The nanobody covers a largely hydrophobic face of a DUF3261 domain-containing protein from Pseudoxanthomonas, where strands present methionine, leucine and aromatic side chains beside a short helix and the loop that follows it. Every structure and outcome here comes from prediction, with no laboratory measurement behind it.

Target sequence: MHRTCLPLLTCLLLSACQGASDPPSRPAGAAAAAAPTPAQRVTASMQAFQDARSFHAQMTLEGAHQSTTVLDFVAPDRYRVQMPIGTQVIIGNVLYLQSQGRTRKMPLPEGAVAQWRDPMRLQAGQANLQVSAQGRTVVEGIQAEQFLVRNGAGQQPVQFLYWIGPDGLPLQLRHQGVSQGQPYTMTVRYSRFNDPAIVIDTPIASE

Starting nanobody: QVQLQESGGGLVQPGGSLRLSCAASGTFFSMYRTGWYRQAPGKERELVASIGFLGIIKYAESVEGRFTISRDNVKNTLYLQMNSLKPEDTAMYYCRDGLFGSWGQGTQVTVSS

Modelled complex:
Amino acid sequence: MHRTCLPLLTCLLLSACQGASDPPSRPAGAAAAAAPTPAQRVTASMQAFQDARSFHAQMTLEGAHQSTTVLDFVAPDRYRVQMPIGTQVIIGNVLYLQSQGRTRKMPLPEGAVAQWRDPMRLQAGQANLQVSAQGRTVVEGIQAEQFLVRNGAGQQPVQFLYWIGPDGLPLQLRHQGVSQGQPYTMTVRYSRFNDPAIVIDTPIASE
Amino acid sequence: QVQLQESGGGLVQPGGSLRLSCAASGTFFSMYRTGWYRQAPGKERELVASIGFLGIIKYAESVEGRFTISRDNVKNTLYLQMNSLKPEDTAMYYCRDGLFGSWGQGTQVTVSS
């Protein structure tokens, strides 16, 4: 712009010059946005999770018995689940059960896997979440924010730990339970969000 | 492939208690929403209680406060603690697998004086 302070006799291009404007001031009455509550932060993180195009999850049950389940997801409706009892591929409403070199094709009940993308039941009906922020932590080298989440409407509430990563997506969920008086821990670890290398092909059903 | 075995039903007086169990094999209750349903004679099967992936519970209004669902993820077993039983709770009770939608054979609960 040609607004220069080069007066011949005066520095009176001061309207151009001190282009040193005062620091920007906010209009009177503009409200600063309130910081989100812990519950709003967890809800927003779960909504971002539901919008992810793909992810990998590892679920580990630890205690007197130990097991691991692996889940891959590709939007809108492709899942691969590796469980101790075998591998399942789910595409839409179709289950492909892969066992012993054979693939059986069968219908999947409606809603059978819905909570894998909506574990807090936000889309199915707003959960009444009570959330406490527990501070920052590091999960396998990734900075995260840790939350204690309680969910229960007039019943014994269920509680679990939830870790949000720097991109707002979940890194980890953890739930504790008791079996025959002995504690166990169930941990879900998420990774590889929107990774195009995650591919779930439709299996070829065998006779 | 999925096997579901309900137990714990029986005859009880109004105000009594029963505890139902459902042992499962061929599926993992921890991964799927699963629950208890009931069917009274001449009526449709209805949800009583369900428990989800992270342990989030839903109850039918008619049983809330009296029934408690729980799950043992190590034993792969689902429970229903029924307290303050009423004659209208008389039904066949079924557990349902969340992955395949399979039903057990059911266990009868009869509440009469």
């Amino acid at each position: 712009m040609h607004r220069t302070c080069l007066p011949l006799l005066t520095c009176l291009l001061l309207s151009a010059c001190q282009g040193a404007s005062d620091p920007p001031s906010r209009p009177a009455g503009a409200a600063a946005a309130a910081a989100p509550t812990p519950a709003q932060r967890v809800t927003a993180s779960m909504q971002a999770f539901q919008d992810a195009r793909s992810f990998h999850a590892q679920m580990t049950l630890e205690g007197a018995h130990q097991s691991t389940t692996v889940l891959d997801f590709v939007a809108p409706d492709r899942y691969r689940v590796q469980m101790p009892i075998g591998t399942q591929v789910i595409i839409g409403n179709v289950l492909y059960l892969q066992s012993q070199g054979r693939t059986r094709k069968m219908p999947l009940p409606e809603g059978a896997v819905a909570q894998w993308r909506d574990p807090m039941r936000l889309q199915a009906g707003q959960a009444n979440l009570q959330v406490s922020a527990q501070g920052r932590t590091v999960v396998e080298g990734i900075q995260a924010e840790q939350f204690l989440v309680r969910n229960g409407a007039g019943q014994q509430p269920v509680q679990f730990l939830y870790w949000i990563g720097p991109d707002g997506l979940p890194l980890q969920l953890r739930h504790q339970g008791v079996s025959q008086g002995q504690p166990y821990t169930m941990t879900v670890r998420y990774s590889r969000f929107n990774d195009p290398a995650i591919v779930i092909d439709t299996p070829i059903a065998s006779e | 492939q999925v096997q579901l075995q309900e137990s714990g039903g029986g005859l009880v007086q109004p105000g009594g208690s029963l505890r139902l169990s459902c042992a499962a094999s061929g599926t993992f209750f921890s991964m799927y929403r699963t629950g208890w349903y009931r069917q009274a004679p001449g009526k449709e099967r209805e949800l009583v209680a369900s428990i989800g992936f992270l342990g989030i519970i839903k109850y039918a209004e008619s049983v809330e406060g009296r029934f408690t669902i729980s799950r043992d993820n190590v034993k792969n077993t689902l429970y229903l603690q029924m307290n303050s039983l009423k004659p209208e709770d008389t039904a066949m009770y079924y557990c349902r697998d969340g992955l395949f939608g399979s039903w057990g054979q059911g266990t009868q609960v009869t509440v009469s004086s």

Residues are numbered sequentially along each chain, not by an antibody scheme. At the start, CDR1 lies against target M59, M83 and W116, CDR2 against target P119, F160 and L173, and CDR3 against target L95 and M106. Framework residues 72 to 75 meet target S179, Q180 and Y184. All mutations are in the nanobody, and each mutant is compared with the parent, the best design up to that point.

The first mutant is R33N+G52Y+L54F. In CDR1, R33 lies against target R121 despite their shared charge; in CDR2, G52 has no steady partner and L54 rests on target P119, F160 and L173. Predicted binding is reduced, and the model cannot place the nanobody with confidence. Two new aromatic rings may crowd CDR2, though the loss of the arginine could also matter.

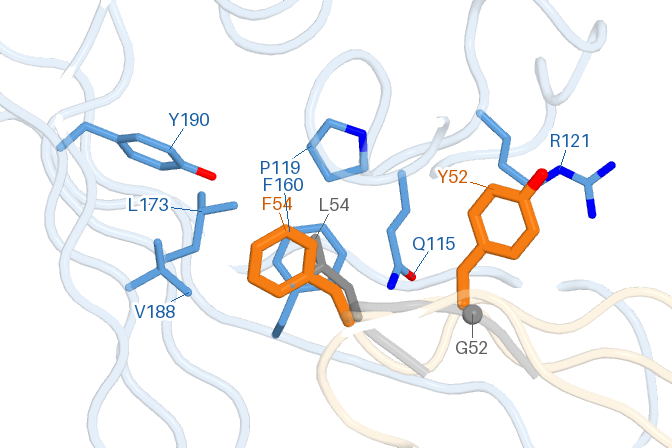
L54F and G52Y near target P119, F160 and L173, with old side chains gray, new ones orange and target residues blue. Dashes in these pictures mark polar contacts in a single prediction; some don't hold up in repeat predictions, and the text doesn't count them.

L54I alone changes the branching of the side chain on target P119, F160 and L173. Predicted affinity rises sharply, and this becomes the parent. Isoleucine keeps P119 and F160 but lets go of L173. Elsewhere, nanobody Y32 reaches target V113, and the backbones of I57 and R71 hydrogen-bond to target N151 and Y184. The benefit may therefore lie in how this particular design settles on the surface.

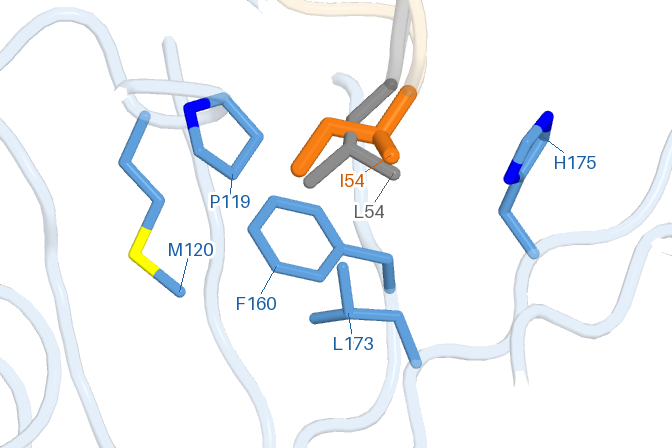
L54I with target P119, F160 and L173.

F28Y+S30M+M31I reworks CDR1, where F28 covers target M83 and I85, S30 grazes M186, and M31 sits among M59, T69 and W116. The mutant ranks far worse. Tyrosine keeps the same partners, M30 makes only glancing contacts, and I31 trades target T69 for M83 while adding a backbone hydrogen bond to Q115. A branched residue may fit here less well than flexible methionine, but the contacts do not clearly explain so large a drop.

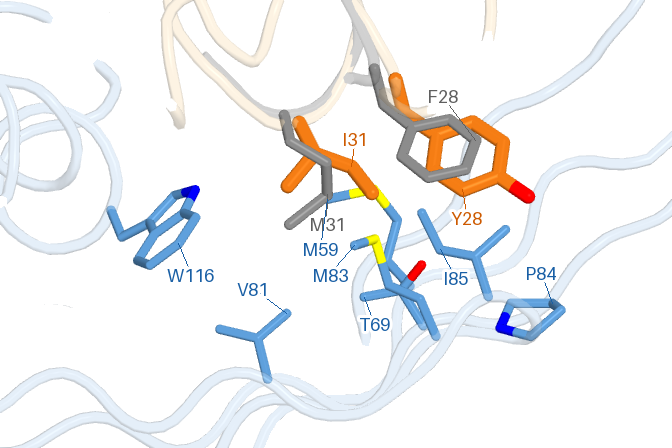
M31I and F28Y with target M59, T69, M83 and W116.

In R33K+G52P+K58R, the outgoing R33 touches target R121, while G52 and K58 of CDR2 only brush Q115 and Q126. It scores far below the parent, with no reliable pose. Both basic positions keep their charge, so one suspect is proline restricting the CDR2 backbone, although the mutations are not separated.

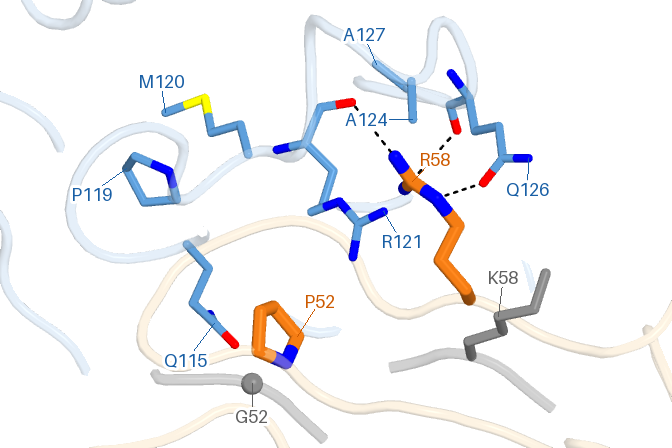
K58R and G52P near target Q115, R121 and Q126.

F53W enlarges a CDR2 ring that contacts target M59, Q115, W116, P119 and V188. Predicted binding is essentially unchanged, and phenylalanine stays. Tryptophan keeps the same partners and the backbone hydrogen bond to Q115, suggesting that the site has room for a larger ring but little more to offer it.

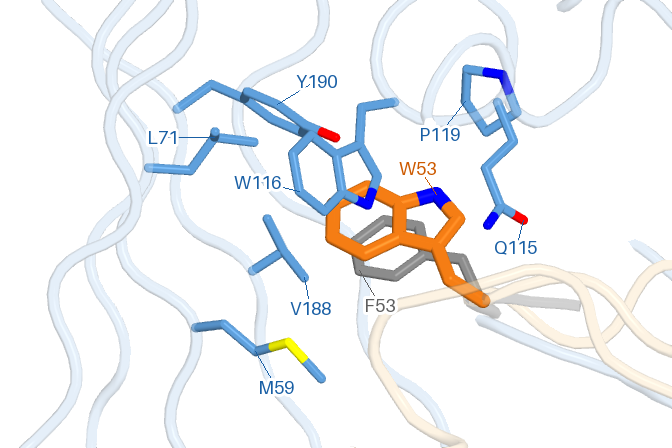
F53W with target M59, W116, P119 and V188.

Next comes F28Y+F53L+I56F. F28 lies on target M83 and I85, F53 occupies the site beside W116 and P119, and I56 in CDR2 touches M120, N151 and F160. Predicted affinity falls steeply, and the placement becomes uncertain. Leucine may underfill the aromatic site, or phenylalanine may overfill its neighbour; the tyrosine could contribute too.

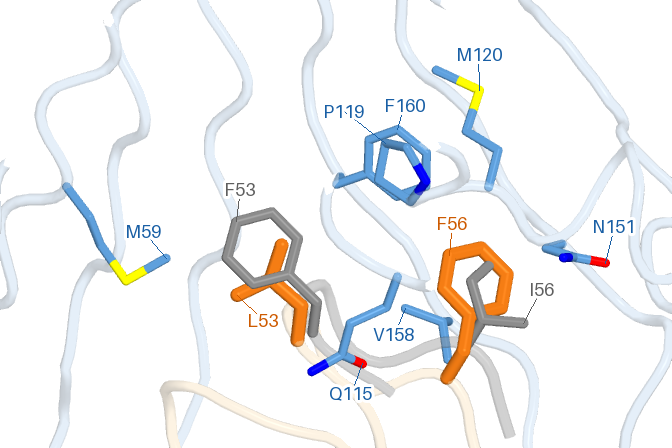
I56F and F53L near target P119, M120 and F160.

F28Y+G55D+F100W touches all three CDRs. F28 again starts on target M83 and I85, G55 skims V158, and F100 lies across L95, M106 and L108. This mutant ranks much worse, and the nanobody shifts. D55 hydrogen-bonds to target H175 and Y184, but Y28 loses M83, W100 exchanges L95 and L108 for L97, and nanobody M31 no longer packs against target W116. The new polar bonds apparently do not repay the disturbed hydrophobic packing. F28Y has now appeared in three poor mutants, though never alone.

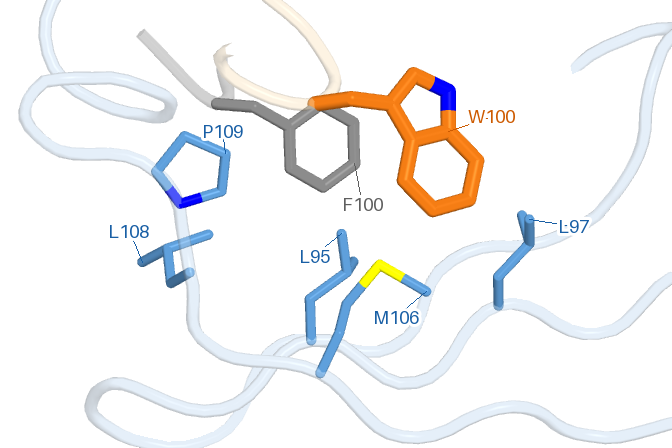
F100W with target L95, L97, M106 and L108.

G26S+F28L+L99F alters G26, a CDR1 residue with no stable contact, F28 on target M83 and I85, and L99 in CDR3, which touches target L108. Predicted binding is improved, and all three are carried forward. F99 spreads over target I90, L95, L108 and V113. L28 keeps M83, nanobody T27 takes over I85, and S26 remains free, while nanobody Y32 loses its hold on target Q88 and V113. Fuller coverage of the greasy patch by F99 is the likeliest cause, though it is not isolated.

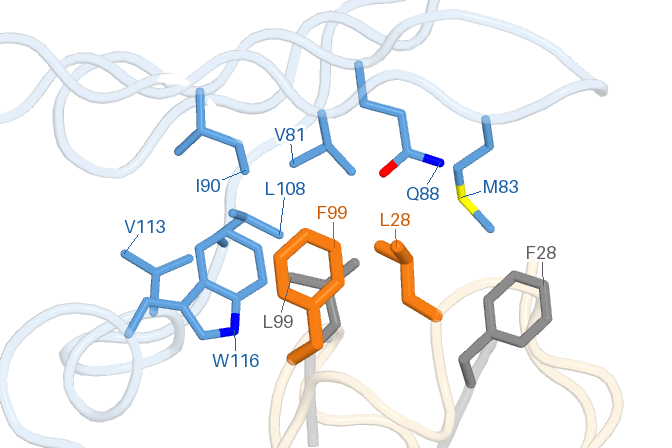
L99F and F28L with target M83, I90, L108 and V113.

With T34M+G52N+I57T, the residues replaced are T34 in CDR1, which has no steady target contact, G52, just touching target Q115, and I57 in CDR2, which leans on V158 and makes backbone hydrogen bonds to Q126 and N151. The mutant scores above the parent and replaces it. N52 hydrogen-bonds to the backbone of target P119, T57 retains only light contacts, and M34 still has none. The backbone bond of nanobody F53 moves from target Q115 to H175, and R33 picks up Q115. A small polar side chain at 52 plausibly anchors the loop, but credit belongs to the set.

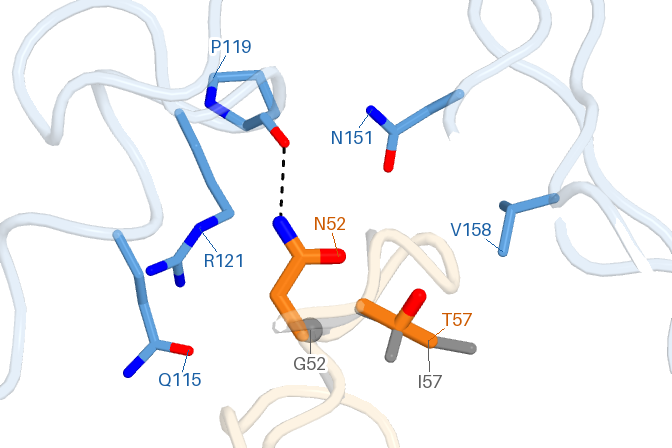
I57T and G52N with target P119, N151 and V158.

T27L+L28I+N52E changes the CDR1 residues on target I85 and M83, along with the asparagine bonded to target P119. Predicted affinity holds about level, so the parent stays. L27 and I28 keep the same partners, and E52 forms a salt bridge with target R121 in place of the backbone bond. One polar interaction may simply be substituting for another.

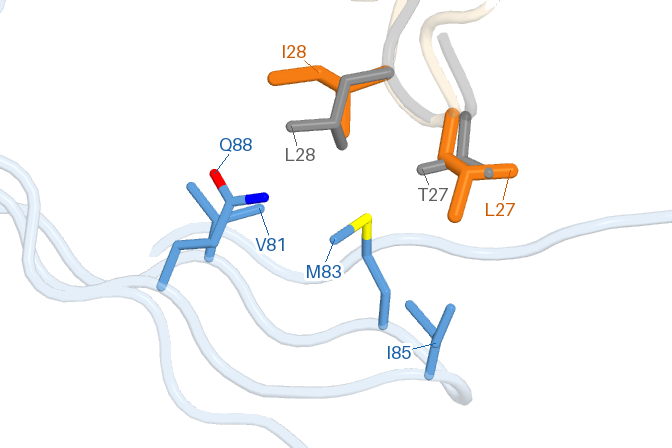
L28I and T27L with target M83 and I85.

I54L restores the original leucine where isoleucine now touches target P119, F160 and H175. It ranks about the same, and isoleucine is retained. Leucine regains L173 in place of H175. The earlier advantage of isoleucine thus seems to depend on context: in this parent, either aliphatic shape serves.

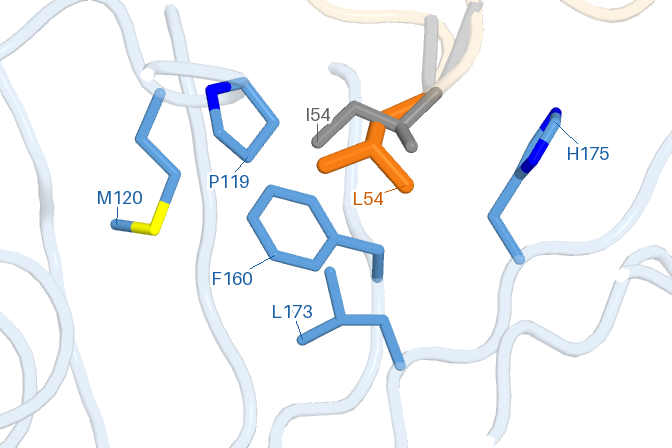
I54L with target P119, F160, L173 and H175.

F53D+I54L+F99H combines that reversion with changes to F53, on target W116 and P119, and F99, now on I90, L108, A112, V113 and W116. Predicted binding is greatly reduced, and no convincing arrangement emerges. Since I54L alone is neutral, the cost probably comes from putting a charged or polar group on a hydrophobic patch, at 53, 99 or both.

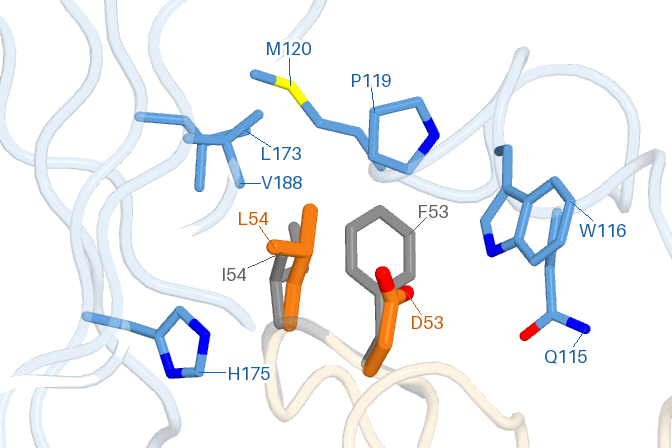
I54L and F53D laid onto the parent's pose, near target W116, P119 and H175.

In M31E+I56Q+T57V, the old M31 nestles among target M59, T69, V81 and W116, I56 contacts M120, R121 and F160, and T57 lightly touches N151 and V158. The result scores well below the parent, and its pose is unresolved. Glutamate and glutamine would have to shed water to enter mostly nonpolar sites, a likely penalty.

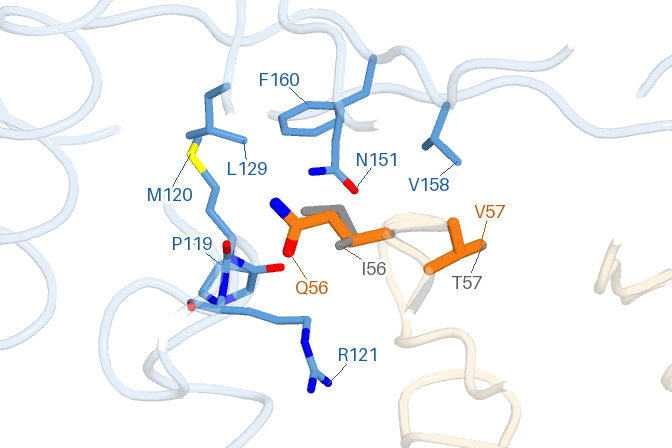
I56Q and T57V laid onto the parent's pose, near target M120, V158 and F160.

I54Q+K58D+G98A replaces I54 on target P119, F160 and H175, K58 near the like-charged target R121, and G98 in CDR3, which grazes A112 and Q115. Predicted affinity falls a long way, again without a dependable pose. Removing the charge repulsion looks sensible, but any benefit may be swamped by a polar residue at 54 or an added methyl group at 98.

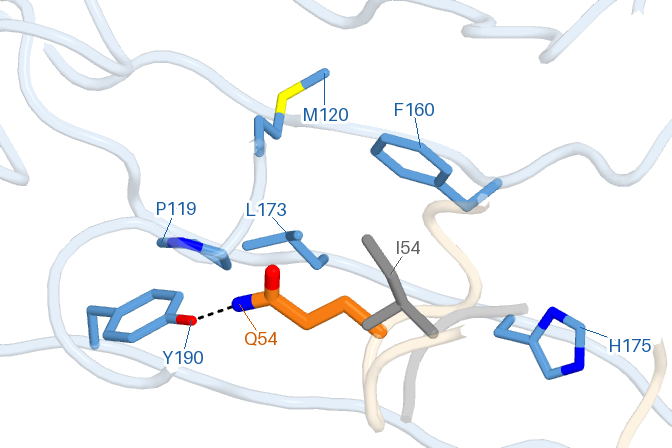
I54Q with target P119, F160 and H175.

S30N+F53W+G101A pairs the larger ring at 53, where phenylalanine rests on target W116 and P119, with changes to S30 and CDR3 G101, which only skim target M186 and P109. Predicted binding is effectively unchanged, and the parent is kept. N30 and A101 now settle against those partners, while W53 gains target M59 and V188 but loses W116. The added contacts at 30 and 101 may be too peripheral to matter.

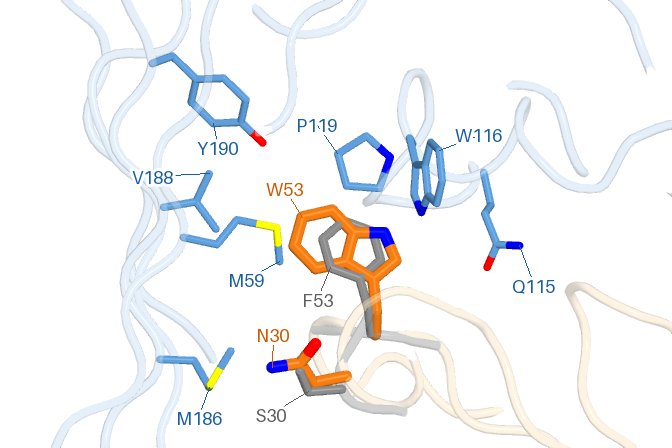
F53W and S30N with target M59, P119, M186 and V188.

The best design overall is G26S+F28L+T34M+G52N+L54I+I57T+L99F. It ranks far better than the starting nanobody, and its interface is predicted with confidence.

Final nanobody: QVQLQESGGGLVQPGGSLRLSCAASSTLFSMYRMGWYRQAPGKERELVASINFIGITKYAESVEGRFTISRDNVKNTLYLQMNSLKPEDTAMYYCRDGFFGSWGQGTQVTVSS

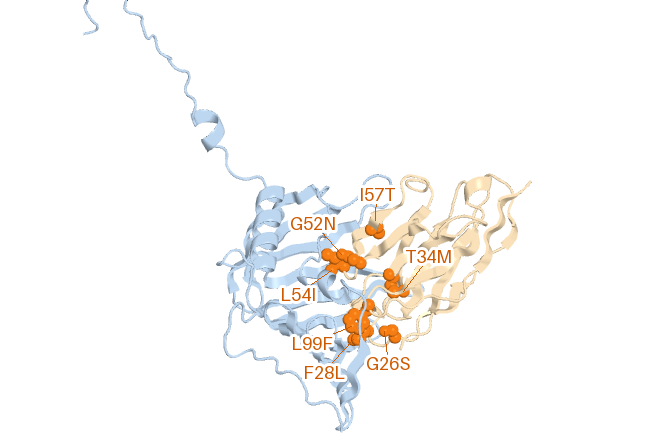
The whole final complex, with the target pale blue, the nanobody pale orange and side chains that differ from the start as orange spheres.

For this target, the predictions favor well-fitted hydrophobic side chains from all three CDRs. That means methionine at nanobody 31 against target M59 and W116, phenylalanine or tryptophan at 53 by P119, isoleucine or leucine at 54 and isoleucine at 56 over F160, and phenylalanines at 99 and 100 across I90, L95, M106 and L108. Leucine or isoleucine at 28 can cover target M83. Polar chemistry fits at 52, as asparagine to the target P119 backbone or glutamate to R121, and in the unaltered framework contacts with target S179 and Y184.

The predictions disfavor mutants with polar or charged residues at nanobody 31, 53, 54, 56 or 99, tyrosine at 28, tyrosine or proline at 52, phenylalanine at 54 or 56, and tryptophan at 100. All of these come from combined mutations, so they are cautions without individual proof.